Interviewer: The target is a type III effector from Pseudomonas: MTYSNSTPFLNVTPLGVRQKTTPLTTTSTPGIFANVLQKTILEKEAPHTILRGGELRHKLMAQAENHPSEASFLATQYAHNSLNGEAVDLSDYPVIRYCATGKVVTPESSAYFQKIEGWMHKERRALYEEEHLKGTPAAKILEKILNFNDSLPKAFRDMANW

The starting minibinder is: QKYDDSITYNVLAGGFLFRLTPKKFVEALELTAARLEKMVRATNDPELKKILEEDIKDIEELKKWVQ

Modelled complex:
Amino acid sequence: MTYSNSTPFLNVTPLGVRQKTTPLTTTSTPGIFANVLQKTILEKEAPHTILRGGELRHKLMAQAENHPSEASFLATQYAHNSLNGEAVDLSDYPVIRYCATGKVVTPESSAYFQKIEGWMHKERRALYEEEHLKGTPAAKILEKILNFNDSLPKAFRDMANW
Amino acid sequence: QKYDDSITYNVLAGGFLFRLTPKKFVEALELTAARLEKMVRATNDPELKKILEEDIKDIEELKKWVQ
């Protein structure tokens, strides 16, 4: 799967979404809805990087190892708050796609995501708590959490943009 | 520090990625719908008006999905 790939023939309409005649890709100029939504959100929220979370490993490990005072914060942040939601692209609204794959979001794919997310939170929290109780250095804990995230099913990681 | 396990959505809109709780996402959708409604009232282009009206309608379904 490449970042430029799209799957336009999978026309699933679980959200009342209509099919547009214009081809849809992840490189399309956002439509009116996406632009109005973007401006609306920017009034209250700052944007985040669009890189996949798993691609940040080298930067995160360097930060934790070069700045030990931040390592505990990073380990805790990734243990509790990484992959916490579906990463959706509304550029071609009313068609809703996952950012990483361009595949259309459906009630079935969202249900799958929620199921894996629930299991992930329980297992990842237990991993963090066990290592923290053992006194494992925070940078090493971060590495174990990133390894755990990388081991999650590929379909789930694609949905969370990991 | 206090960490939030709440479900969040990562939303790409207009080339920007945002992380939104369900509450914040719904609030943004409601305000977006209100802004699109103003555009409907201001436009004389019937094709644009139809597109905007359909987007407003579909926001109600998107709000249900977020909840």

All structures and binding outcomes here are computed predictions, not measurements.

The first candidate swaps the binder's Tyr3 to Ile and Leu62 to Pro. What happens?

Designer: The pair is predicted to weaken binding greatly. Tyr3, in a loop, lay against target Thr76 and His80, and Leu62, in the second helix, against target Tyr93. Now no reliable binding arrangement emerges. Proline may disrupt the helix, but the two effects can't be separated.

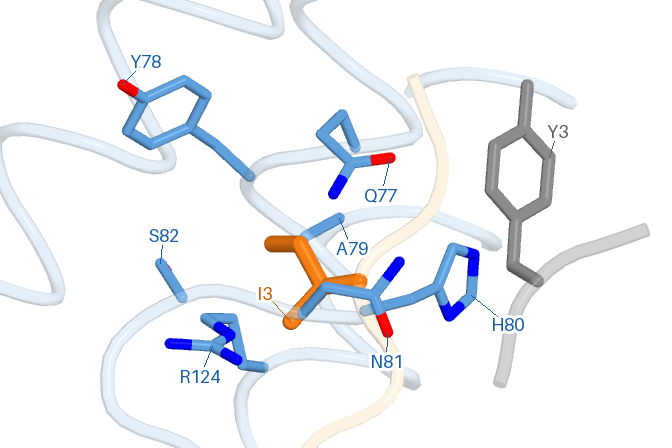
Tyr3 to Ile near target His80, overlaid on the earlier pose, with the old side chain gray, the new one orange and target residues blue. Only one of the repeated predictions is pictured each time, with dashes for its possible hydrogen bonds; the text counts only contacts that most of the models share.

Interviewer: What about Gly14 to Ala?

Designer: It underperforms badly in silico. Gly14 sits in the loop between the binder's strands, its backbone hydrogen-bonded to target Gln38. With alanine, the binder has no convincing placement. The turn may need a backbone shape that glycine adopts more easily.

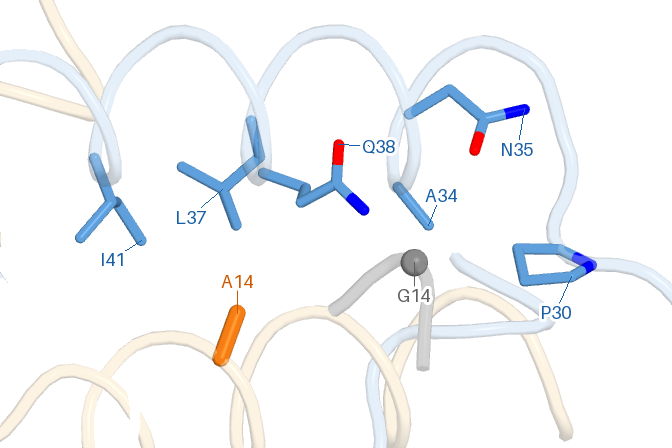
Gly14 to Ala near target Leu37 and Gln38, overlaid on the earlier pose.

Interviewer: And next door, Ala13 to Val?

Designer: That is predicted to boost binding, giving a new best design so far. This first-strand position keeps target Leu37 and Gln38 and now also reaches Ala34 and Leu90. Valine suits strands and probably fills this hydrophobic patch better, although binder Gly14 loses its hydrogen bond and Leu29 leaves target Phe33.

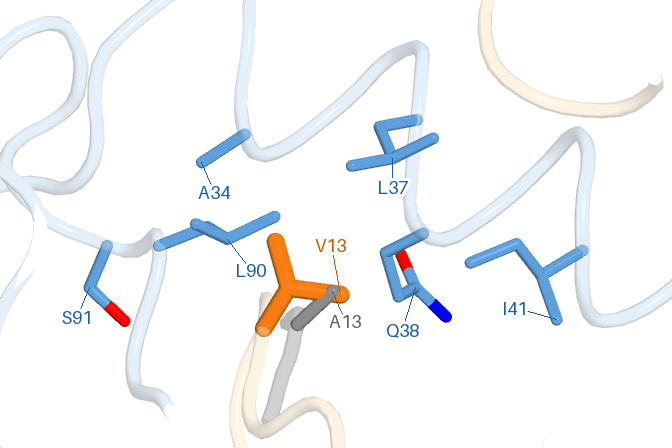
Ala13 to Val among target Ala34, Leu37, Gln38 and Leu90.

Interviewer: With Val13 in place, how does Asp55 to Ser do?

Designer: It is computed to be unfavorable. In the second helix, Asp55 only grazed target Phe33 and Tyr93. Serine rests against Phe33, but the binder docks differently, so that contact alone doesn't explain the result.

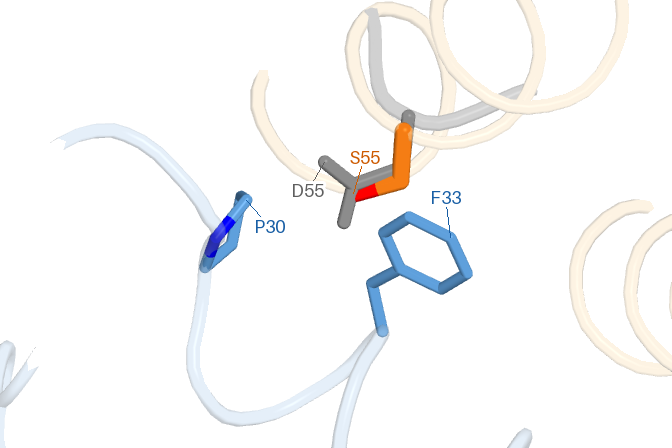
Asp55 to Ser near target Pro30 and Phe33, with the old binder overlaid on the new pose.

Interviewer: What does Asp4 to Tyr do?

Designer: It is predicted to diminish binding sharply. This loop aspartate merely brushed target Asn5, yet with tyrosine the complex becomes uncertain. So faint a contact offers no explanation.

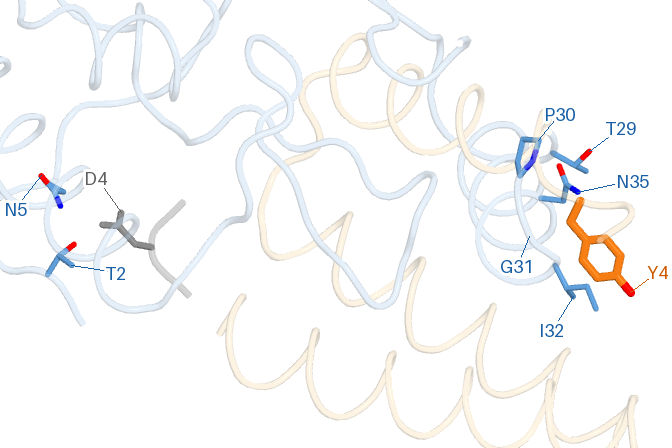
Asp4 to Tyr near target Asn5 and Pro30, overlaid on the earlier pose.

Interviewer: Suppose we combine Phe16 to Tyr, Leu17 to His, Arg19 to Phe and Lys24 to Arg.

Designer: That candidate outperforms by a wide margin in silico and becomes the best design so far. On the second strand, Tyr16 keeps target Gln38, Leu42 and Pro47. His17 retains the backbone pairing with target His48 and the contact with Ile50, and adds Cys99. Phe19 covers Ile50 as well as His48. In the first helix, Arg24 preserves the salt bridge to target Glu45.

The binder also shifts, and its Gly14 hydrogen-bonds to target Gln38 and Ser91. Broader coverage by the rings plausibly helps, but this comparison can't credit any one swap.

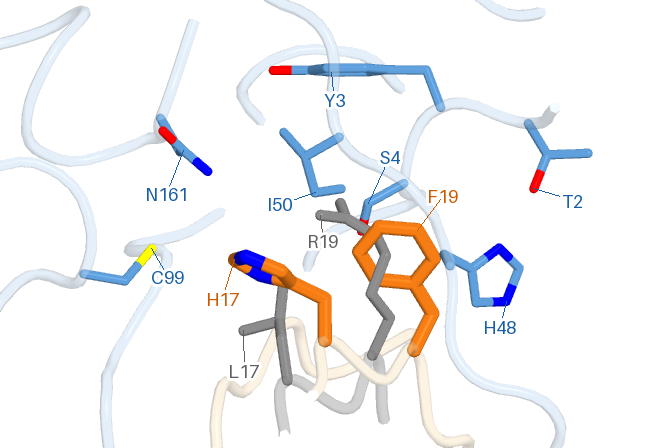
Leu17 to His and Arg19 to Phe beside target His48, Ile50 and Cys99.

Interviewer: How does Asp55 to Ser fare on this new background?

Designer: Again it is predicted to be harmful. Both side chains touch target Phe33, and once more the binder sits differently. Serine's modest helix propensity could matter, but the contacts don't settle it.

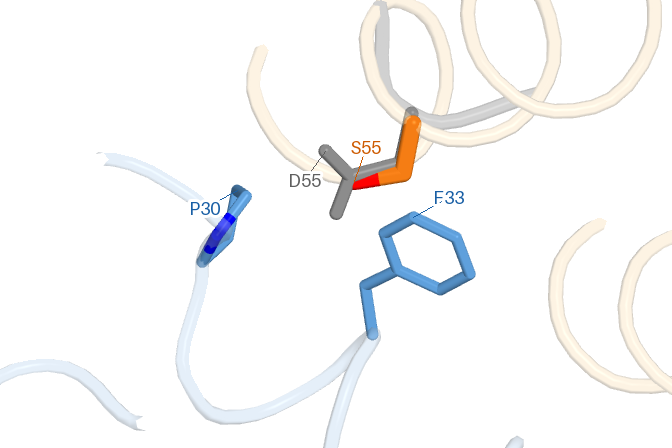
Asp55 to Ser by target Pro30 and Phe33, with the old binder overlaid on the new pose.

Interviewer: Further along that helix, what about Asp58 to Val?

Designer: It is predicted to be harmless, with no real gain, so Asp58 stays. Valine keeps the contact and backbone hydrogen bond with target Tyr93 but loses Pro94. As the binder shifts, backbone hydrogen bonds form with target Asn84 and Tyr93, while the one to Ser91 goes. The charge here appears dispensable.

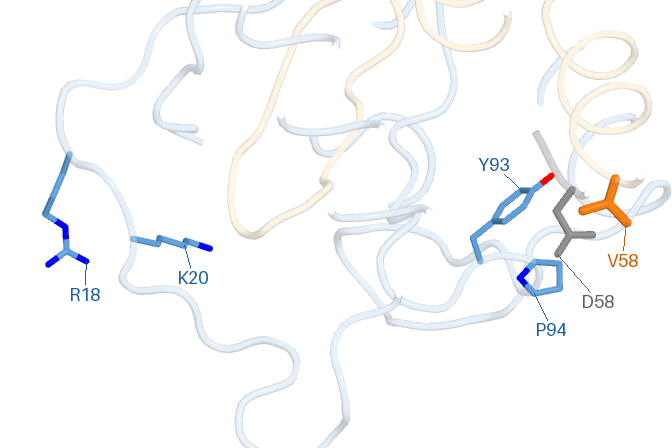
Asp58 to Val near target Tyr93 and Pro94.

Interviewer: Now take Tyr16 to Phe, Phe19 to Tyr, Leu20 to Gln and Arg24 to Val.

Designer: Together they are computed to be highly unfavorable, with no dependable docking. The first two are conservative changes to rings facing target Pro47 and His48. Gln20, however, puts a polar group where leucine met target Ile41 and Glu45, and Val24 cannot form the salt bridge to Glu45. I suspect those two, without being able to isolate them.

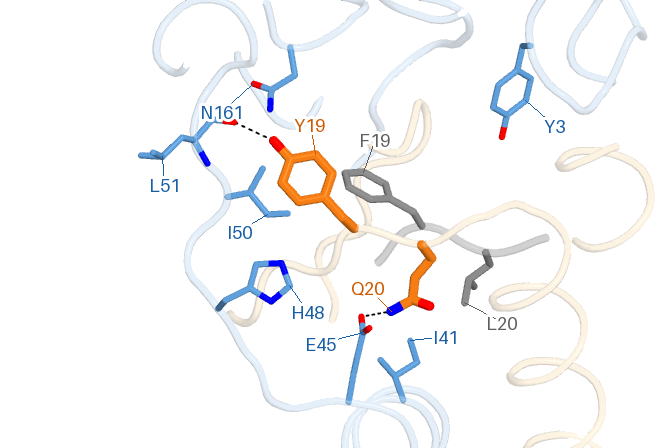
Phe19 to Tyr and Leu20 to Gln near target Ile41, Glu45, His48 and Ile50.

Interviewer: And Tyr16 to Lys, Arg24 to Lys, Glu61 to Gln and Leu62 to Tyr?

Designer: This set underperforms in silico. Lys16 touches the same target residues as the ring did, and Lys24 still pairs with target Glu45. Gln61 loses the glutamate's salt bridge to target Arg18, while Tyr62 trades target Tyr93 for Leu90 and Ile96. Those losses may contribute, as may a charge beside hydrophobic target Leu42.

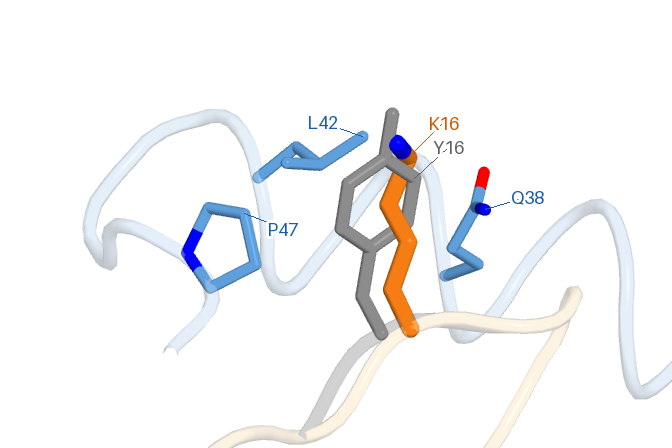
Tyr16 to Lys against target Gln38, Leu42 and Pro47.

Interviewer: What comes of Thr32 to Ser with Asp55 to Ala?

Designer: The pair is predicted to strengthen binding and is carried forward as the best design so far. In the first helix, Ser32 gives up target Phe33 and Val36, keeps Leu37 and gains a hydrogen bond to Thr40. Ala55 stays against target Phe33, which binder Asp58 now reaches too, though Gly14 loses its bond to target Gln38. Unlike aspartate or serine, alanine is nonpolar and strongly favors helices, which may suit a spot facing an aromatic ring. Either swap could be responsible.

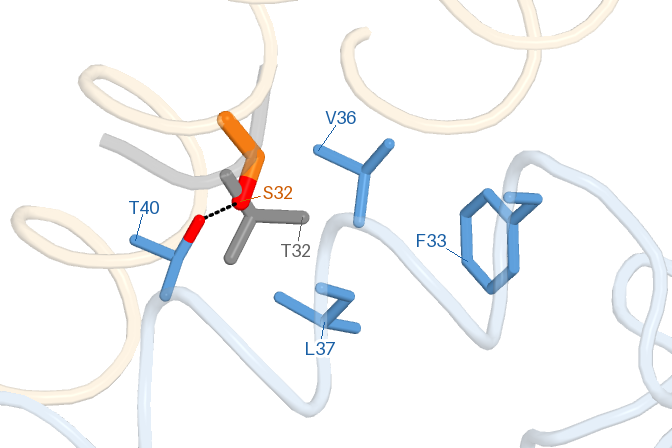
Thr32 to Ser beside target Phe33, Val36, Leu37 and Thr40.

Interviewer: Back on the second strand, what about His17 to Ile?

Designer: Binding is predicted to weaken markedly. The backbone pairing with target His48 and the Ile50 contact survive, but Cys99 is lost. The binder shifts, separating its Gly14 from target Ser91 and its Ser32 from target Leu37. Leucine didn't reach Cys99 either, so histidine's flat ring may fit where branched aliphatic chains don't.

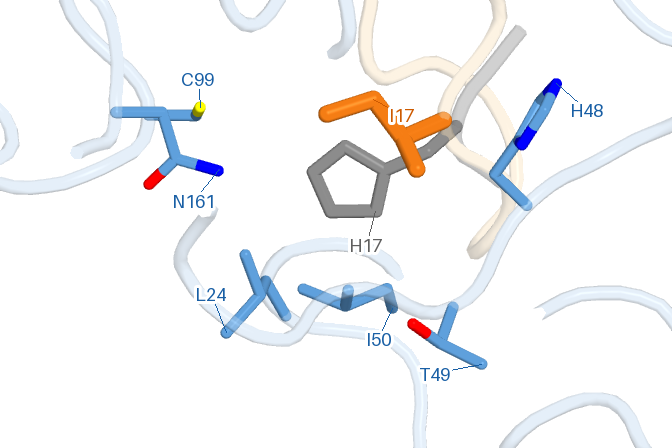
His17 to Ile near target His48, Ile50 and Cys99.

Interviewer: And returning Phe19 to Arg?

Designer: That is predicted to diminish binding. Arginine hydrogen-bonds to target His48 but lets go of Ile50, and the shifted binder loses contacts with target Leu37 and Ala46. Hydrophobic cover of Ile50 seems worth more than the hydrogen bond.

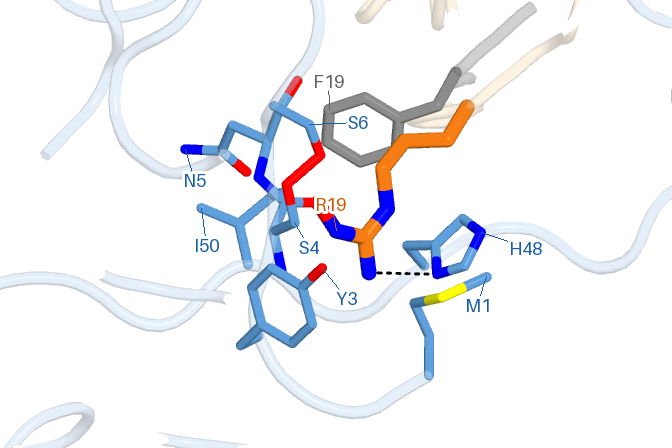
Phe19 to Arg beside target His48 and Ile50.

Interviewer: How about Phe18 to Met, Arg24 to Asn, Glu61 to Gln and Leu62 to Lys?

Designer: In silico, the candidate underperforms severely and finds no trustworthy fit. Phe18, on the second strand, nestled among target Ile41, Leu42, Ala46 and Pro47. Arg24 paired with target Glu45, and Glu61 and Leu62 leaned on target Tyr93. With all these sites altered, the cause is unclear.

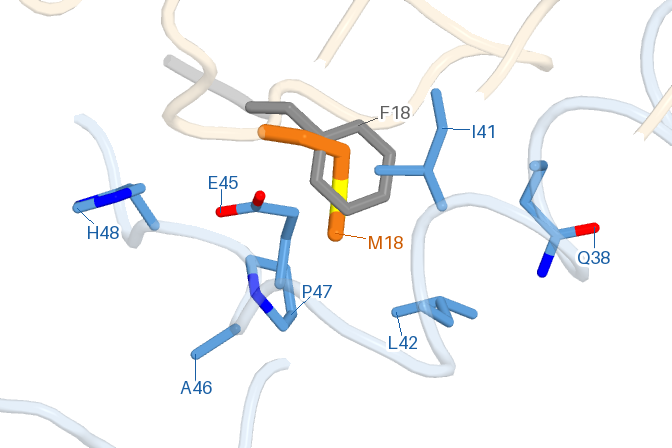
Phe18 to Met near target Ile41, Leu42, Ala46 and Pro47, overlaid on the earlier pose.

Interviewer: What if we make Asp5 to Ala, Ile7 to Val, Arg24 to Ala and Leu62 to Phe?

Designer: The combination is predicted to be very harmful. In the loop, Ala5 picks up target Gln77, while Val7 loses a faint touch on target Asn11. Ala24 forfeits the Glu45 salt bridge. Phe62 adds target Phe33 and Leu90 but loses the backbone hydrogen bond to Tyr93, and binder Ala55 moves from target Phe33 to Ile32. The missing salt bridge or displacement by the larger ring may outweigh the gains.

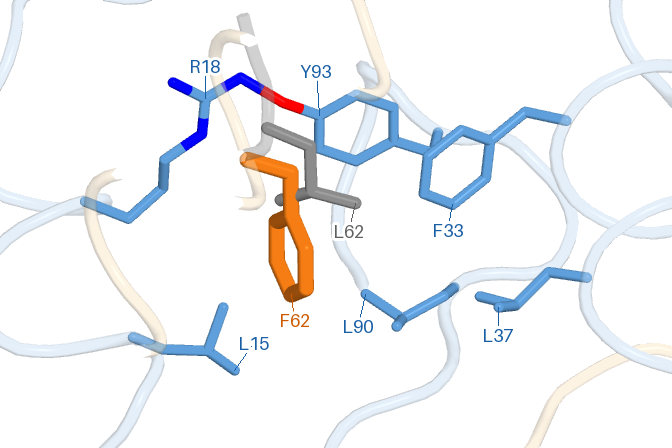
Leu62 to Phe among target Phe33, Leu90 and Tyr93.

Interviewer: What does Phe18 to Gln do alone?

Designer: It is computed to be strongly unfavorable. The ring occupied the hydrophobic patch around target Ile41, Leu42 and Pro47, and with a polar amide there, no credible complex is predicted. That suggests Phe18 is an anchor.

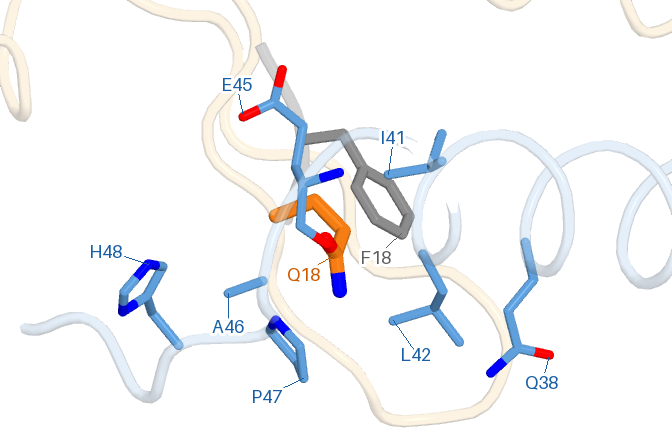
Phe18 to Gln near target Ile41, Leu42, Ala46 and Pro47, overlaid on the earlier pose.

Interviewer: And Trp65 to Tyr?

Designer: It is predicted to be neutral, so tryptophan stays. Near the end of the second helix, Trp65 had no consistent target contact, and tyrosine only skims target Tyr93 as the binder shifts. The position looks peripheral.

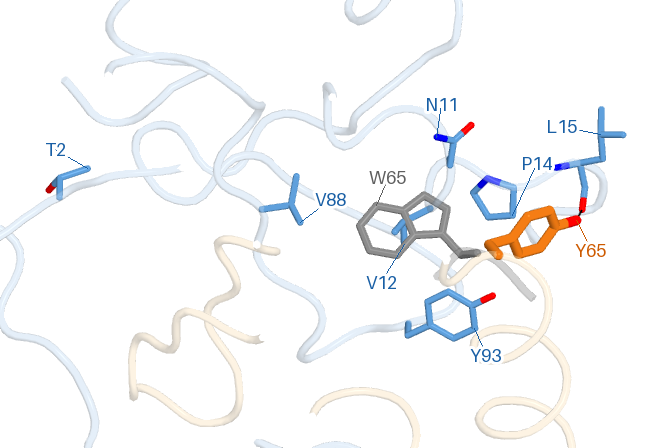
Trp65 to Tyr near target Leu15, Val88 and Tyr93.

Interviewer: Consider Leu12 to Ile, Phe18 to Tyr, Leu20 to Lys and Leu31 to Ala.

Designer: These are predicted to diminish binding drastically, leaving the binder's position unresolved. Leu12 paired its backbone with target Val88 and Leu90 and touched Asp89 and Cys99. Phe18 and Leu20 both met target Ile41, and Leu31 met Thr40. Adding a hydroxyl and a charge near Ile41 could be costly, but so could reshaping Leu12 or shortening Leu31.

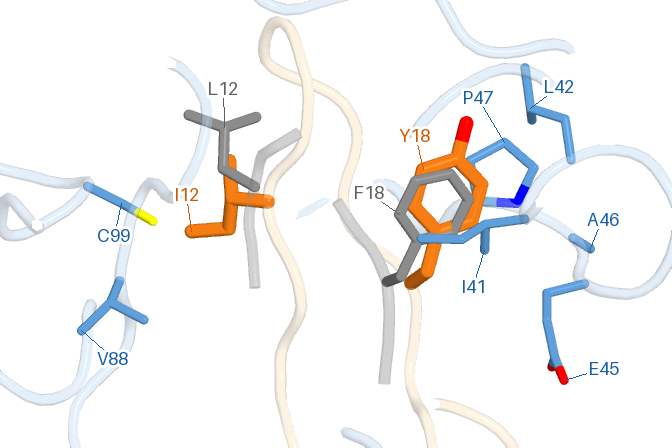
Phe18 to Tyr and Leu12 to Ile near target Ile41, Pro47, Val88 and Cys99, overlaid on the earlier pose.

Interviewer: What about Phe19 to Lys with Asp58 to Glu?

Designer: They are predicted to weaken binding substantially. Lys19 keeps target His48 but loses Ile50, and the shifted binder drops contacts with target Leu37, Ala46 and Ser91. Glu58 retains target Phe33 and Tyr93, adding a backbone hydrogen bond to the latter. The resemblance to Arg19 points toward lysine, though glutamate may contribute.

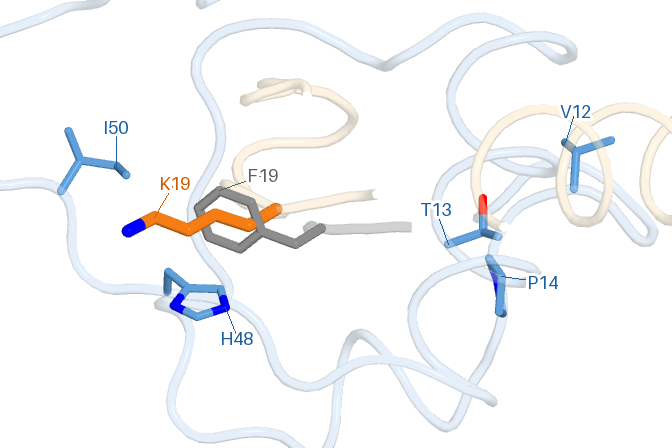
Phe19 to Lys beside target His48 and Ile50.

Interviewer: Which design comes out best overall?

Designer: The one carrying Val13, Tyr16, His17, Phe19, Arg24, Ser32 and Ala55. It far outperforms the start in silico, with a confidently predicted interface: QKYDDSITYNVLVGGYHFFLTPKRFVEALELSAARLEKMVRATNDPELKKILEEAIKDIEELKKWVQ

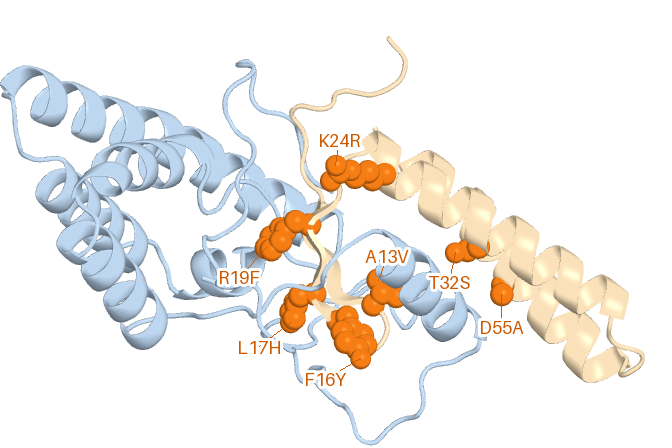
The final complex, with the target pale blue, the binder pale orange and the changed side chains as orange spheres.

Interviewer: So what does this target want from a binder?

Designer: The predictions favor two strands held by backbone pairing: binder Asn10 and Leu12 with target Val88 and Leu90, and binder His17 with target His48. Single swaps support valine at 13 against target Ala34 and Leu37, glycine in the turn at 14, histidine at 17 reaching Cys99, and phenylalanines at 18 and 19 covering the Ile41 patch and Ile50.

Evidence from grouped swaps is less direct. It favors an aromatic at 16, leucine at 20, a positive charge at 24 for target Glu45, and Leu62 against target Tyr93. It also favors the small pair of Ser32, bonding to target Thr40, and Ala55, facing target Phe33. Positions 58 and 65 allow some latitude.

The predictions argue against polar or charged replacements for Phe18 and Phe19, even a methyl group at 14, isoleucine at 17, serine at 55 and tyrosine at 4, and probably against proline within the second helix.